Researcher: The target is a hydrogenase maturation protease from Halobacteroidaceae: MSYRLAVIGLGDIRKQDKGVAIYLIEKLKVMFSEKLDISFINGGADGEDLFETLQSIQAEKVVILDTMRELIQPGELDYLIIKPTESKSLKELLMVTIGIFSDSWGKKLSTALSDKFYDILNKISNIIKDLLN

The starting design is an antibody Fv: VH: QITLKESGPTLVKPTQTLTLTCTFSGFLKSLDSPSASWIRQPPGKALEWLASIVHEDRTSNNPSLKSRLTVTKDTSKNQVVLTMTNMDPVDTATYYCARIFVGGYFRFLLQIWGQGTLVTVSS VL: DIQMTQSPSSLSTSVGDRVTITCRASQDISKYLAWYQQKPGKAPKLLIYAASSLQSGVASRFSGSGSGTDFTFTISSLQPEDVATYFCQQGLSPAQTFGQGTKLEIK

How does it sit on the target?

Modeller: Every structure and binding outcome here is computed, not measured. Numbering runs sequentially along each chain, without an antibody scheme.

Heavy CDR3 lays Phe101, Tyr105 and Phe106 over a hydrophobic patch around target Met95, while heavy Arg99 pairs with target Asp78. Heavy CDR2 meets the target loop from Leu71 to Gln73, heavy Leu31 rests on target Tyr79, and light Ser56 reaches target Lys83. This is our first reference, the best design so far, against which a variant is judged.

Researcher: Rate heavy F106I as positive, negative or null for affinity.

Modeller: Positive, by prediction. The phenylalanine touches target Leu80 and Met95. Isoleucine keeps only Met95, while heavy Phe108 gains target Glu70. A smaller hydrophobic side chain may let the loop settle better. This variant becomes the reference.

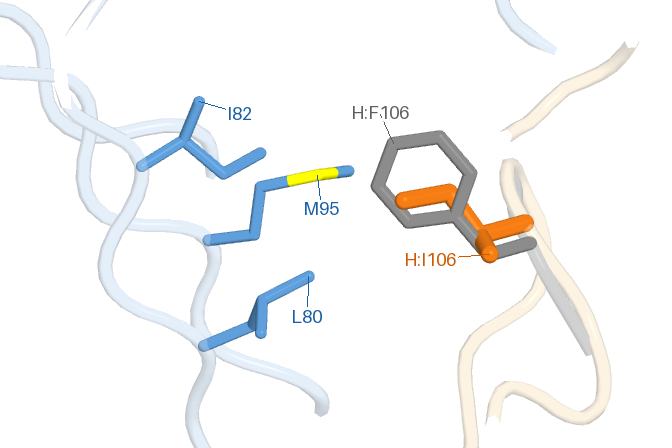
Heavy F106I, with the old side chain gray, the new one orange, and target Leu80, Ile82 and Met95 blue. These views use one predicted model apiece and draw its polar contacts as dashes; the text goes by what most predictions agree on, which may be fewer bonds.

Researcher: How does predicted affinity change with heavy G104R and light S53N together?

Modeller: It rises. Heavy Gly104 forms backbone hydrogen bonds with target Asp66 and Thr67, whereas arginine lies against Asp66 in a salt bridge. Light Asn53 reaches target Phe51, where serine has no lasting contact. Heavy Val102 also gains a backbone bond to target Asp78, though heavy CDR2 loses its bonds to target Gln73. Charge pairing plausibly helps, but neither edit can be credited alone. Both carry forward.

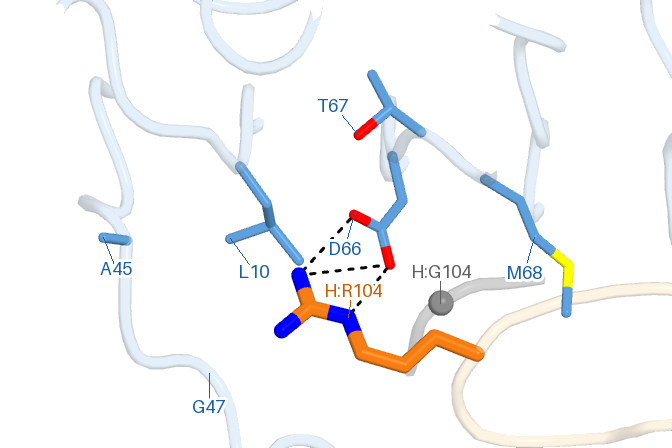
Heavy G104R beside target Asp66, Thr67 and Met68.

Researcher: After heavy R99L and F101V, does the antibody bind more or less avidly?

Modeller: Far less avidly, the prediction suggests. In the reference, heavy Arg99 hydrogen-bonds to the backbone of target Tyr79, and heavy Phe101 spans target Asp78, Tyr79, Leu80, Met95 and Thr97. The variant cannot be placed reliably, so there are no new contacts to read. Losing that bond and the broad ring may both matter. Neither edit is kept.

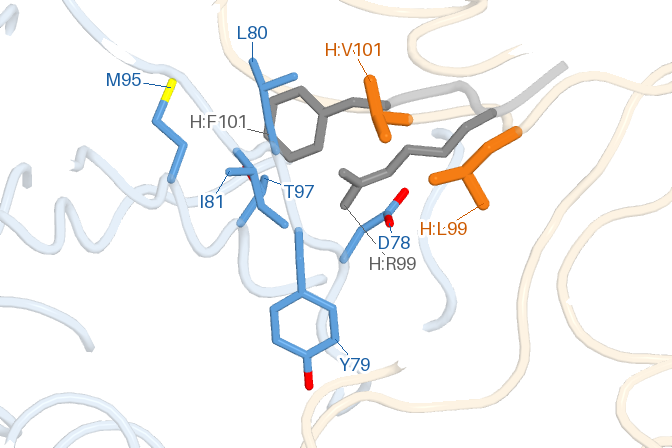
Heavy R99L and F101V with target Asp78, Tyr79, Leu80 and Met95.

Researcher: How would you rate heavy L31I?

Modeller: Negative for predicted affinity, so leucine stays. Both side chains touch target Tyr79 and Ile127, and the contacts do not explain the drop. Branching closer to the backbone may fit less comfortably.

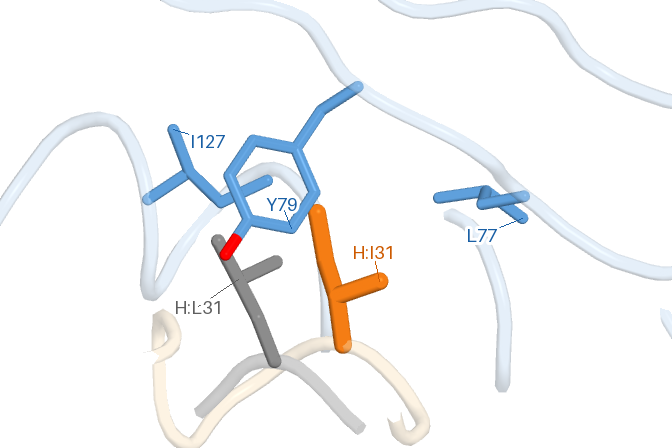
Heavy L31I near target Tyr79 and Ile127, with the old binder laid onto the new pose.

Researcher: Describe the change from heavy Y105V.

Modeller: Predicted affinity falls sharply. Tyrosine contacts target Leu10, Gly47, Leu50, Phe51 and Met95, and hydrogen-bonds to the Gly47 backbone. Valine loses Leu10 and Gly47 entirely. It is hydrophobic but probably too short to fill this pocket, and the reference stands.

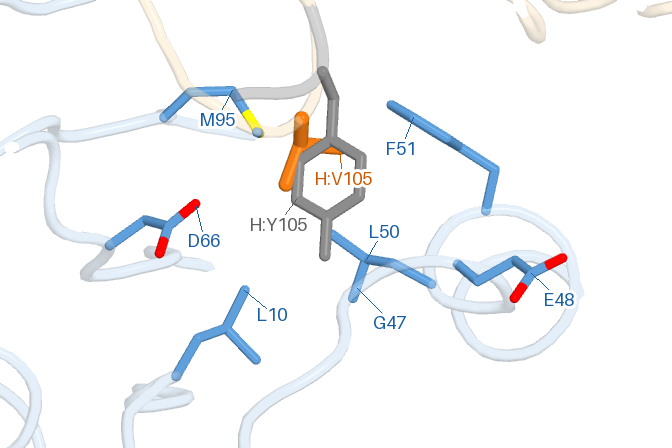
Heavy Y105V among target Leu10, Gly47, Leu50, Phe51 and Met95.

Researcher: Is binding more or less avid after light Q55F?

Modeller: Apparently neither; modelled binding looks unchanged. Glutamine has no stable partner, and phenylalanine reaches target Ile82. Meanwhile heavy Ile106 trades target Phe51 and Leu80 for Met95, among other shifts, so gains and losses may cancel. The edit is left behind.

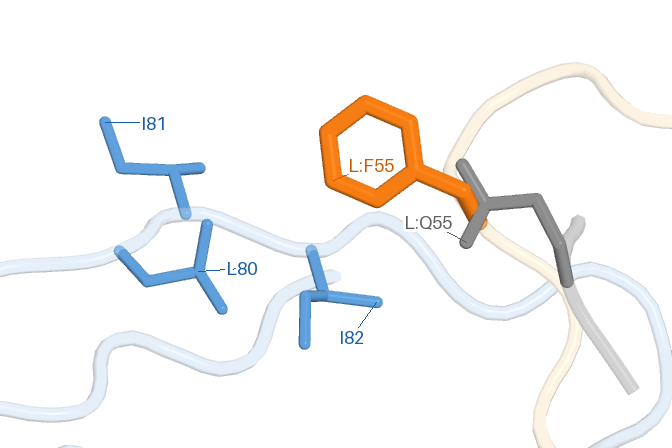
Light Q55F near target Leu80, Ile81 and Ile82.

Researcher: Is heavy F101Y positive, negative or null?

Modeller: Strongly negative in the prediction. The ring still meets target Asp78, Tyr79 and Leu80, but exchanges packing against Met95 and Thr97 for a hydrogen bond to Thr97. Accommodating a hydroxyl probably costs more in hydrophobic fit than the bond repays. Phenylalanine stays.

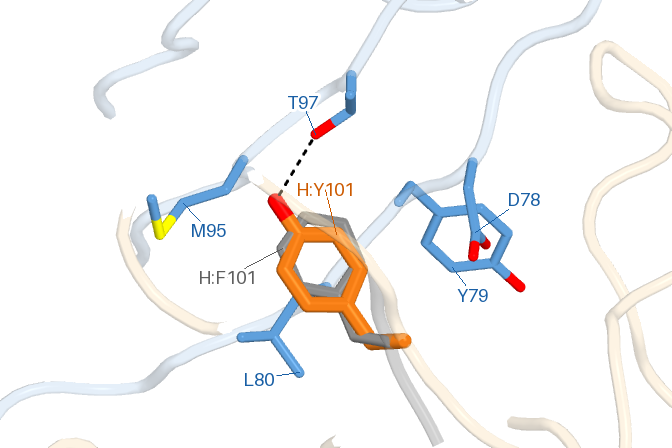
Heavy F101Y with target Asp78, Tyr79, Leu80, Met95 and Thr97.

Researcher: What happens to affinity with heavy R58A?

Modeller: It is predicted to fall steeply. Arginine lies against target Ile72, while alanine makes no persistent contact. A new salt bridge between heavy Asp32 and target Lys123 does not compensate. The long side chain seems to help hold this target loop, and it is retained.

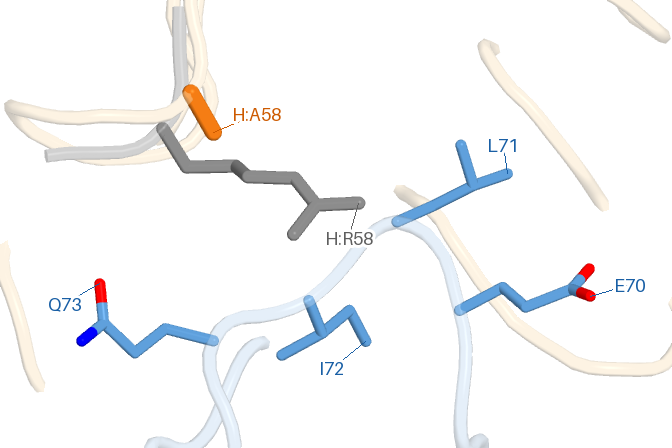
Heavy R58A beside target Leu71, Ile72 and Gln73.

Researcher: Does heavy S60Y make binding more or less avid?

Modeller: More avid, as modelled. Serine does not engage the target, but tyrosine rests against target Leu71 and hydrogen-bonds to its backbone. That extra reach appears to outweigh a lost bond between light Ser56 and target Lys83. This is the new reference.

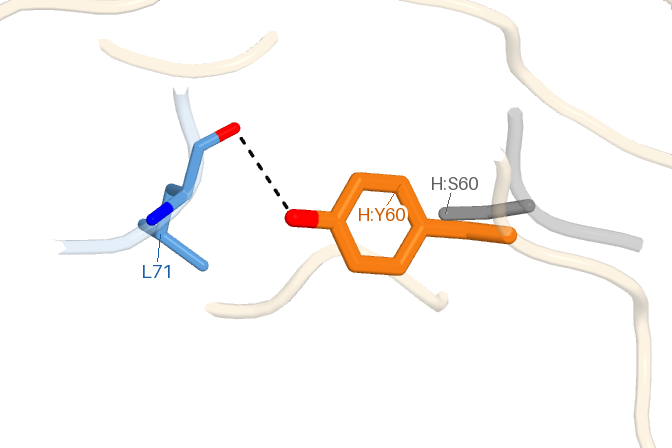
Heavy S60Y next to target Leu71.

Researcher: Rate light L54N for affinity.

Modeller: Null, by prediction. Leucine and asparagine each only graze target Thr85, so polarity probably matters little at this edge. The edit is not adopted.

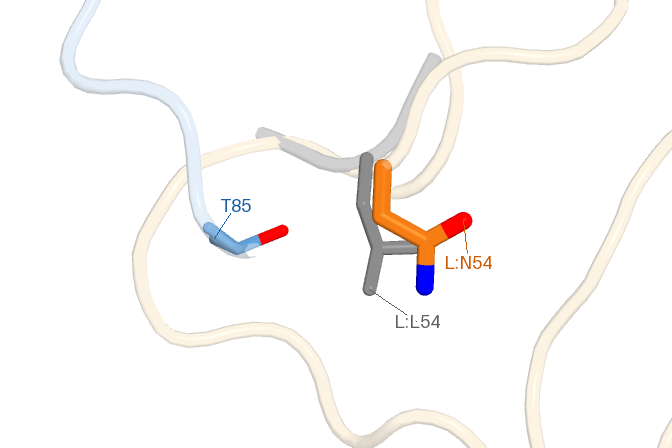
Light L54N near target Thr85.

Researcher: Describe the effect of heavy L31G.

Modeller: Predicted affinity falls. Without a side chain, the position gives up target Tyr79 and Ile127, and heavy Arg99 also slips off target Leu80. Alongside the isoleucine variant, this suggests that both the bulk and the shape of leucine count. The reference stands.

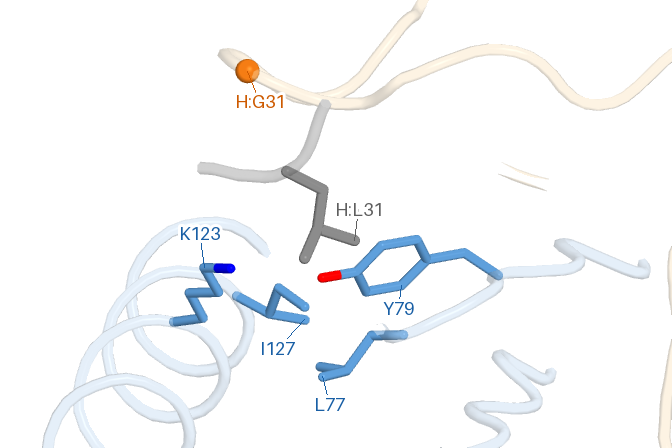
Heavy L31G with target Leu77, Tyr79, Lys123 and Ile127.

Researcher: After heavy H55N, does it bind more or less avidly?

Modeller: More avidly, according to the prediction. Histidine touches target Gln73 and Glu76. Asparagine keeps Glu76 and hydrogen-bonds to the backbone of target Leu77, so a compact amide may suit this strand better. Elsewhere, heavy Ser30 gains target Ile127, heavy Asp32 pairs with target Lys123, and heavy Arg99 settles against target Tyr79. The edit joins the reference.

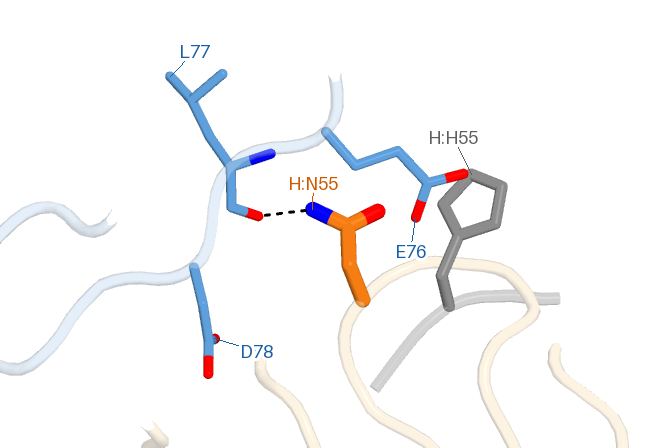
Heavy H55N by target Glu76, Leu77 and Asp78, with the old binder laid onto the new pose.

Researcher: What rating does heavy D57L get?

Modeller: Null for expected affinity. Aspartate sits near the like charge of target Glu76. Leucine removes that pairing, touches target Gln73 and Glu76, and bonds to Glu76 through its backbone. However, heavy Glu56 now approaches the same target charge, perhaps offsetting any benefit. The edit is not kept.

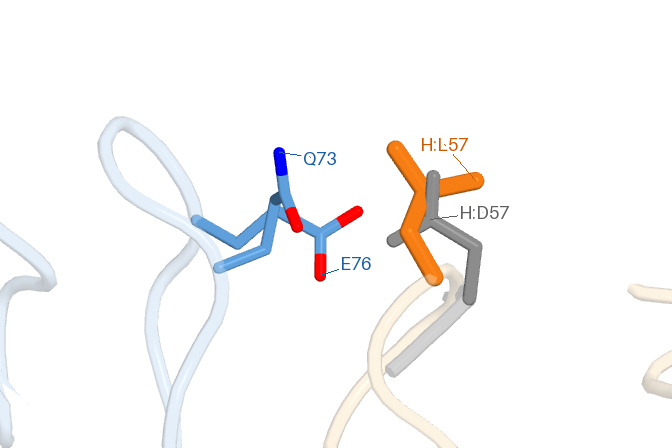
Heavy D57L beside target Gln73 and Glu76.

Researcher: And how does affinity respond to heavy D57E?

Modeller: Predicted affinity holds steady. Glutamate makes the same new contacts as leucine while keeping a negative charge near target Glu76, and heavy Glu56 again moves close. With acidic and hydrophobic residues faring alike, this position looks tolerant. Aspartate remains.

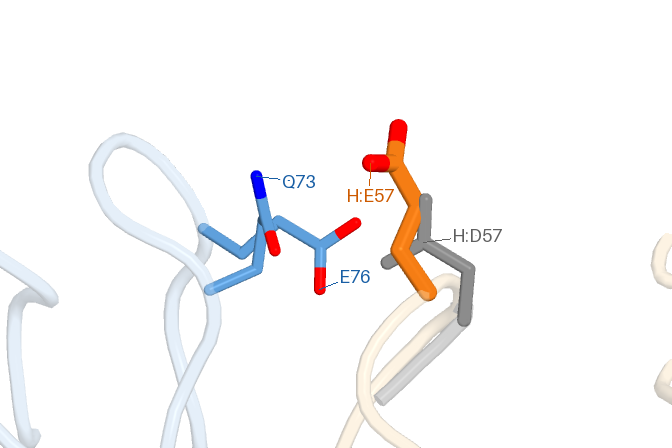
Heavy D57E beside target Gln73 and Glu76.

Researcher: Is binding more or less avid with heavy V54L?

Modeller: Much less avid, as computed. Valine sits against target Ile72, whereas leucine only brushes Leu71 and Ile72. Heavy Arg58 and Tyr60 also lose their packing against target Gln73 and Leu71, respectively. The longer side chain may upset the fit of the whole loop, so valine stays.

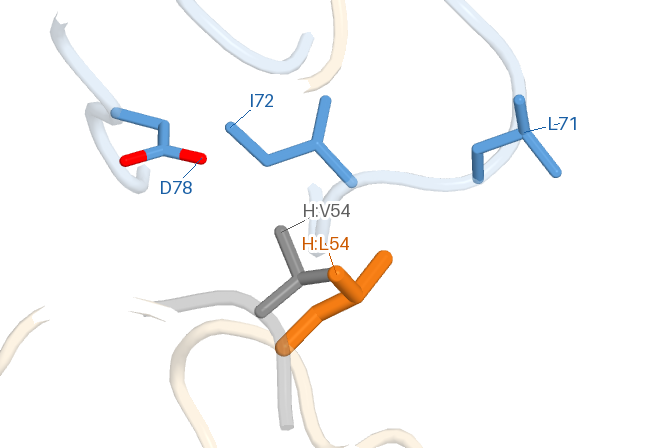
Heavy V54L with target Leu71, Ile72 and Asp78.

Researcher: Rate heavy Y105F as positive, negative or null.

Modeller: Null, the prediction suggests. Phenylalanine touches the same pocket residues as tyrosine but loses the hydrogen bond to target Gly47. Heavy Arg104 gains a bond to the backbone of target Asp46, and light Tyr49 loses target Phe51. Set beside valine, this implies that the ring matters more than the hydroxyl. The reference keeps tyrosine.

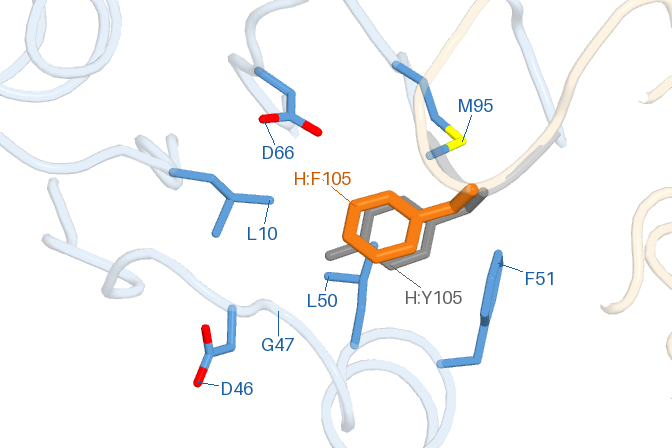
Heavy Y105F among target Leu10, Gly47, Leu50, Phe51 and Met95.

Researcher: Describe the change from heavy S30A with heavy S35E.

Modeller: Predicted affinity falls a long way. In the reference, heavy Ser30 touches target Asn126 and Ile127 and hydrogen-bonds to Asp130, while heavy Ser35 bonds to target Asp78. The variant has no trustworthy bound arrangement. Alanine removes a hydroxyl and glutamate could repel target Asp78, but the effects cannot be separated. Both edits are dropped.

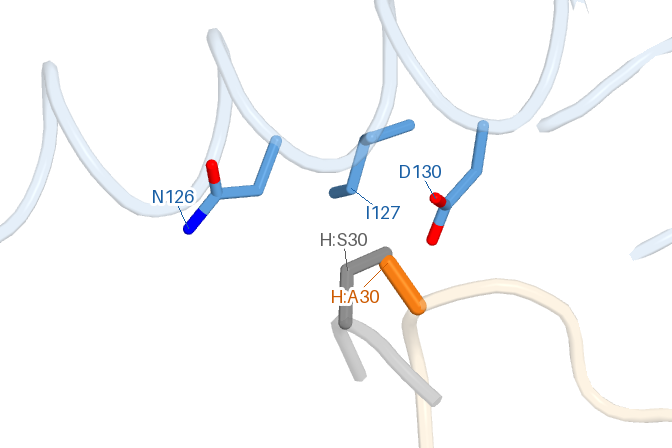
Heavy S30A near target Asn126, Ile127 and Asp130.

Researcher: Which design is best overall?

Modeller: The one carrying heavy H55N, S60Y, G104R and F106I with light S53N: VH: QITLKESGPTLVKPTQTLTLTCTFSGFLKSLDSPSASWIRQPPGKALEWLASIVNEDRTYNNPSLKSRLTVTKDTSKNQVVLTMTNMDPVDTATYYCARIFVGRYIRFLLQIWGQGTLVTVSS VL: DIQMTQSPSSLSTSVGDRVTITCRASQDISKYLAWYQQKPGKAPKLLIYAASNLQSGVASRFSGSGSGTDFTFTISSLQPEDVATYFCQQGLSPAQTFGQGTKLEIK

Its predicted binding is far better than that of the starting design, and its interface is modelled with confidence.

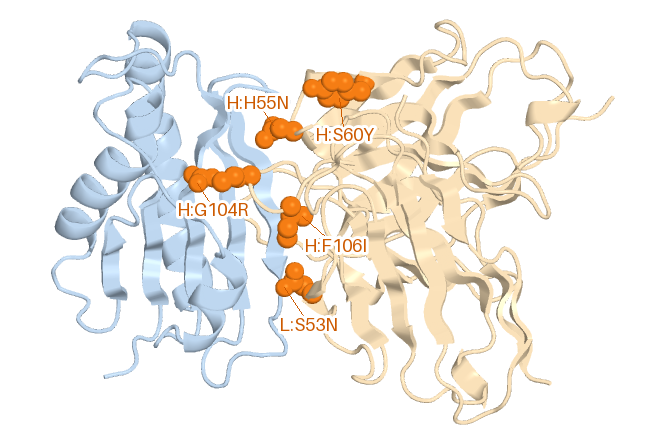
The final complex, with the target pale blue, the binder pale orange, and side chains that differ from the start as orange spheres.

Researcher: What does this target want from a binder?

Modeller: The predictions favor a hydrophobic heavy CDR3 core around target Met95, with phenylalanine at heavy 101, an aromatic ring at 105 and isoleucine at 106. Beside it, heavy Arg99 bonds to the target backbone and heavy Arg104 pairs with target Asp66, although the predicted gain from Arg104 is seen only together with light Asn53.

Along the target stretch from Leu71 to Leu77, they favor a compact valine at heavy 54, a hydrogen-bonding amide at 55, and the reach of heavy Arg58 and Tyr60. Heavy Leu31 suits target Tyr79 and Ile127, and the small hydroxyl side chains of heavy Ser30 and Ser35 appear worth keeping opposite target aspartates.

They disfavor shortening heavy 31, 58 or 105, swapping heavy Leu31 for isoleucine, enlarging heavy Val54, and adding a hydroxyl to heavy Phe101. The edits at heavy 57 and light 54 and 55 leave predicted affinity about level, so an extra contact alone is no assurance of a gain.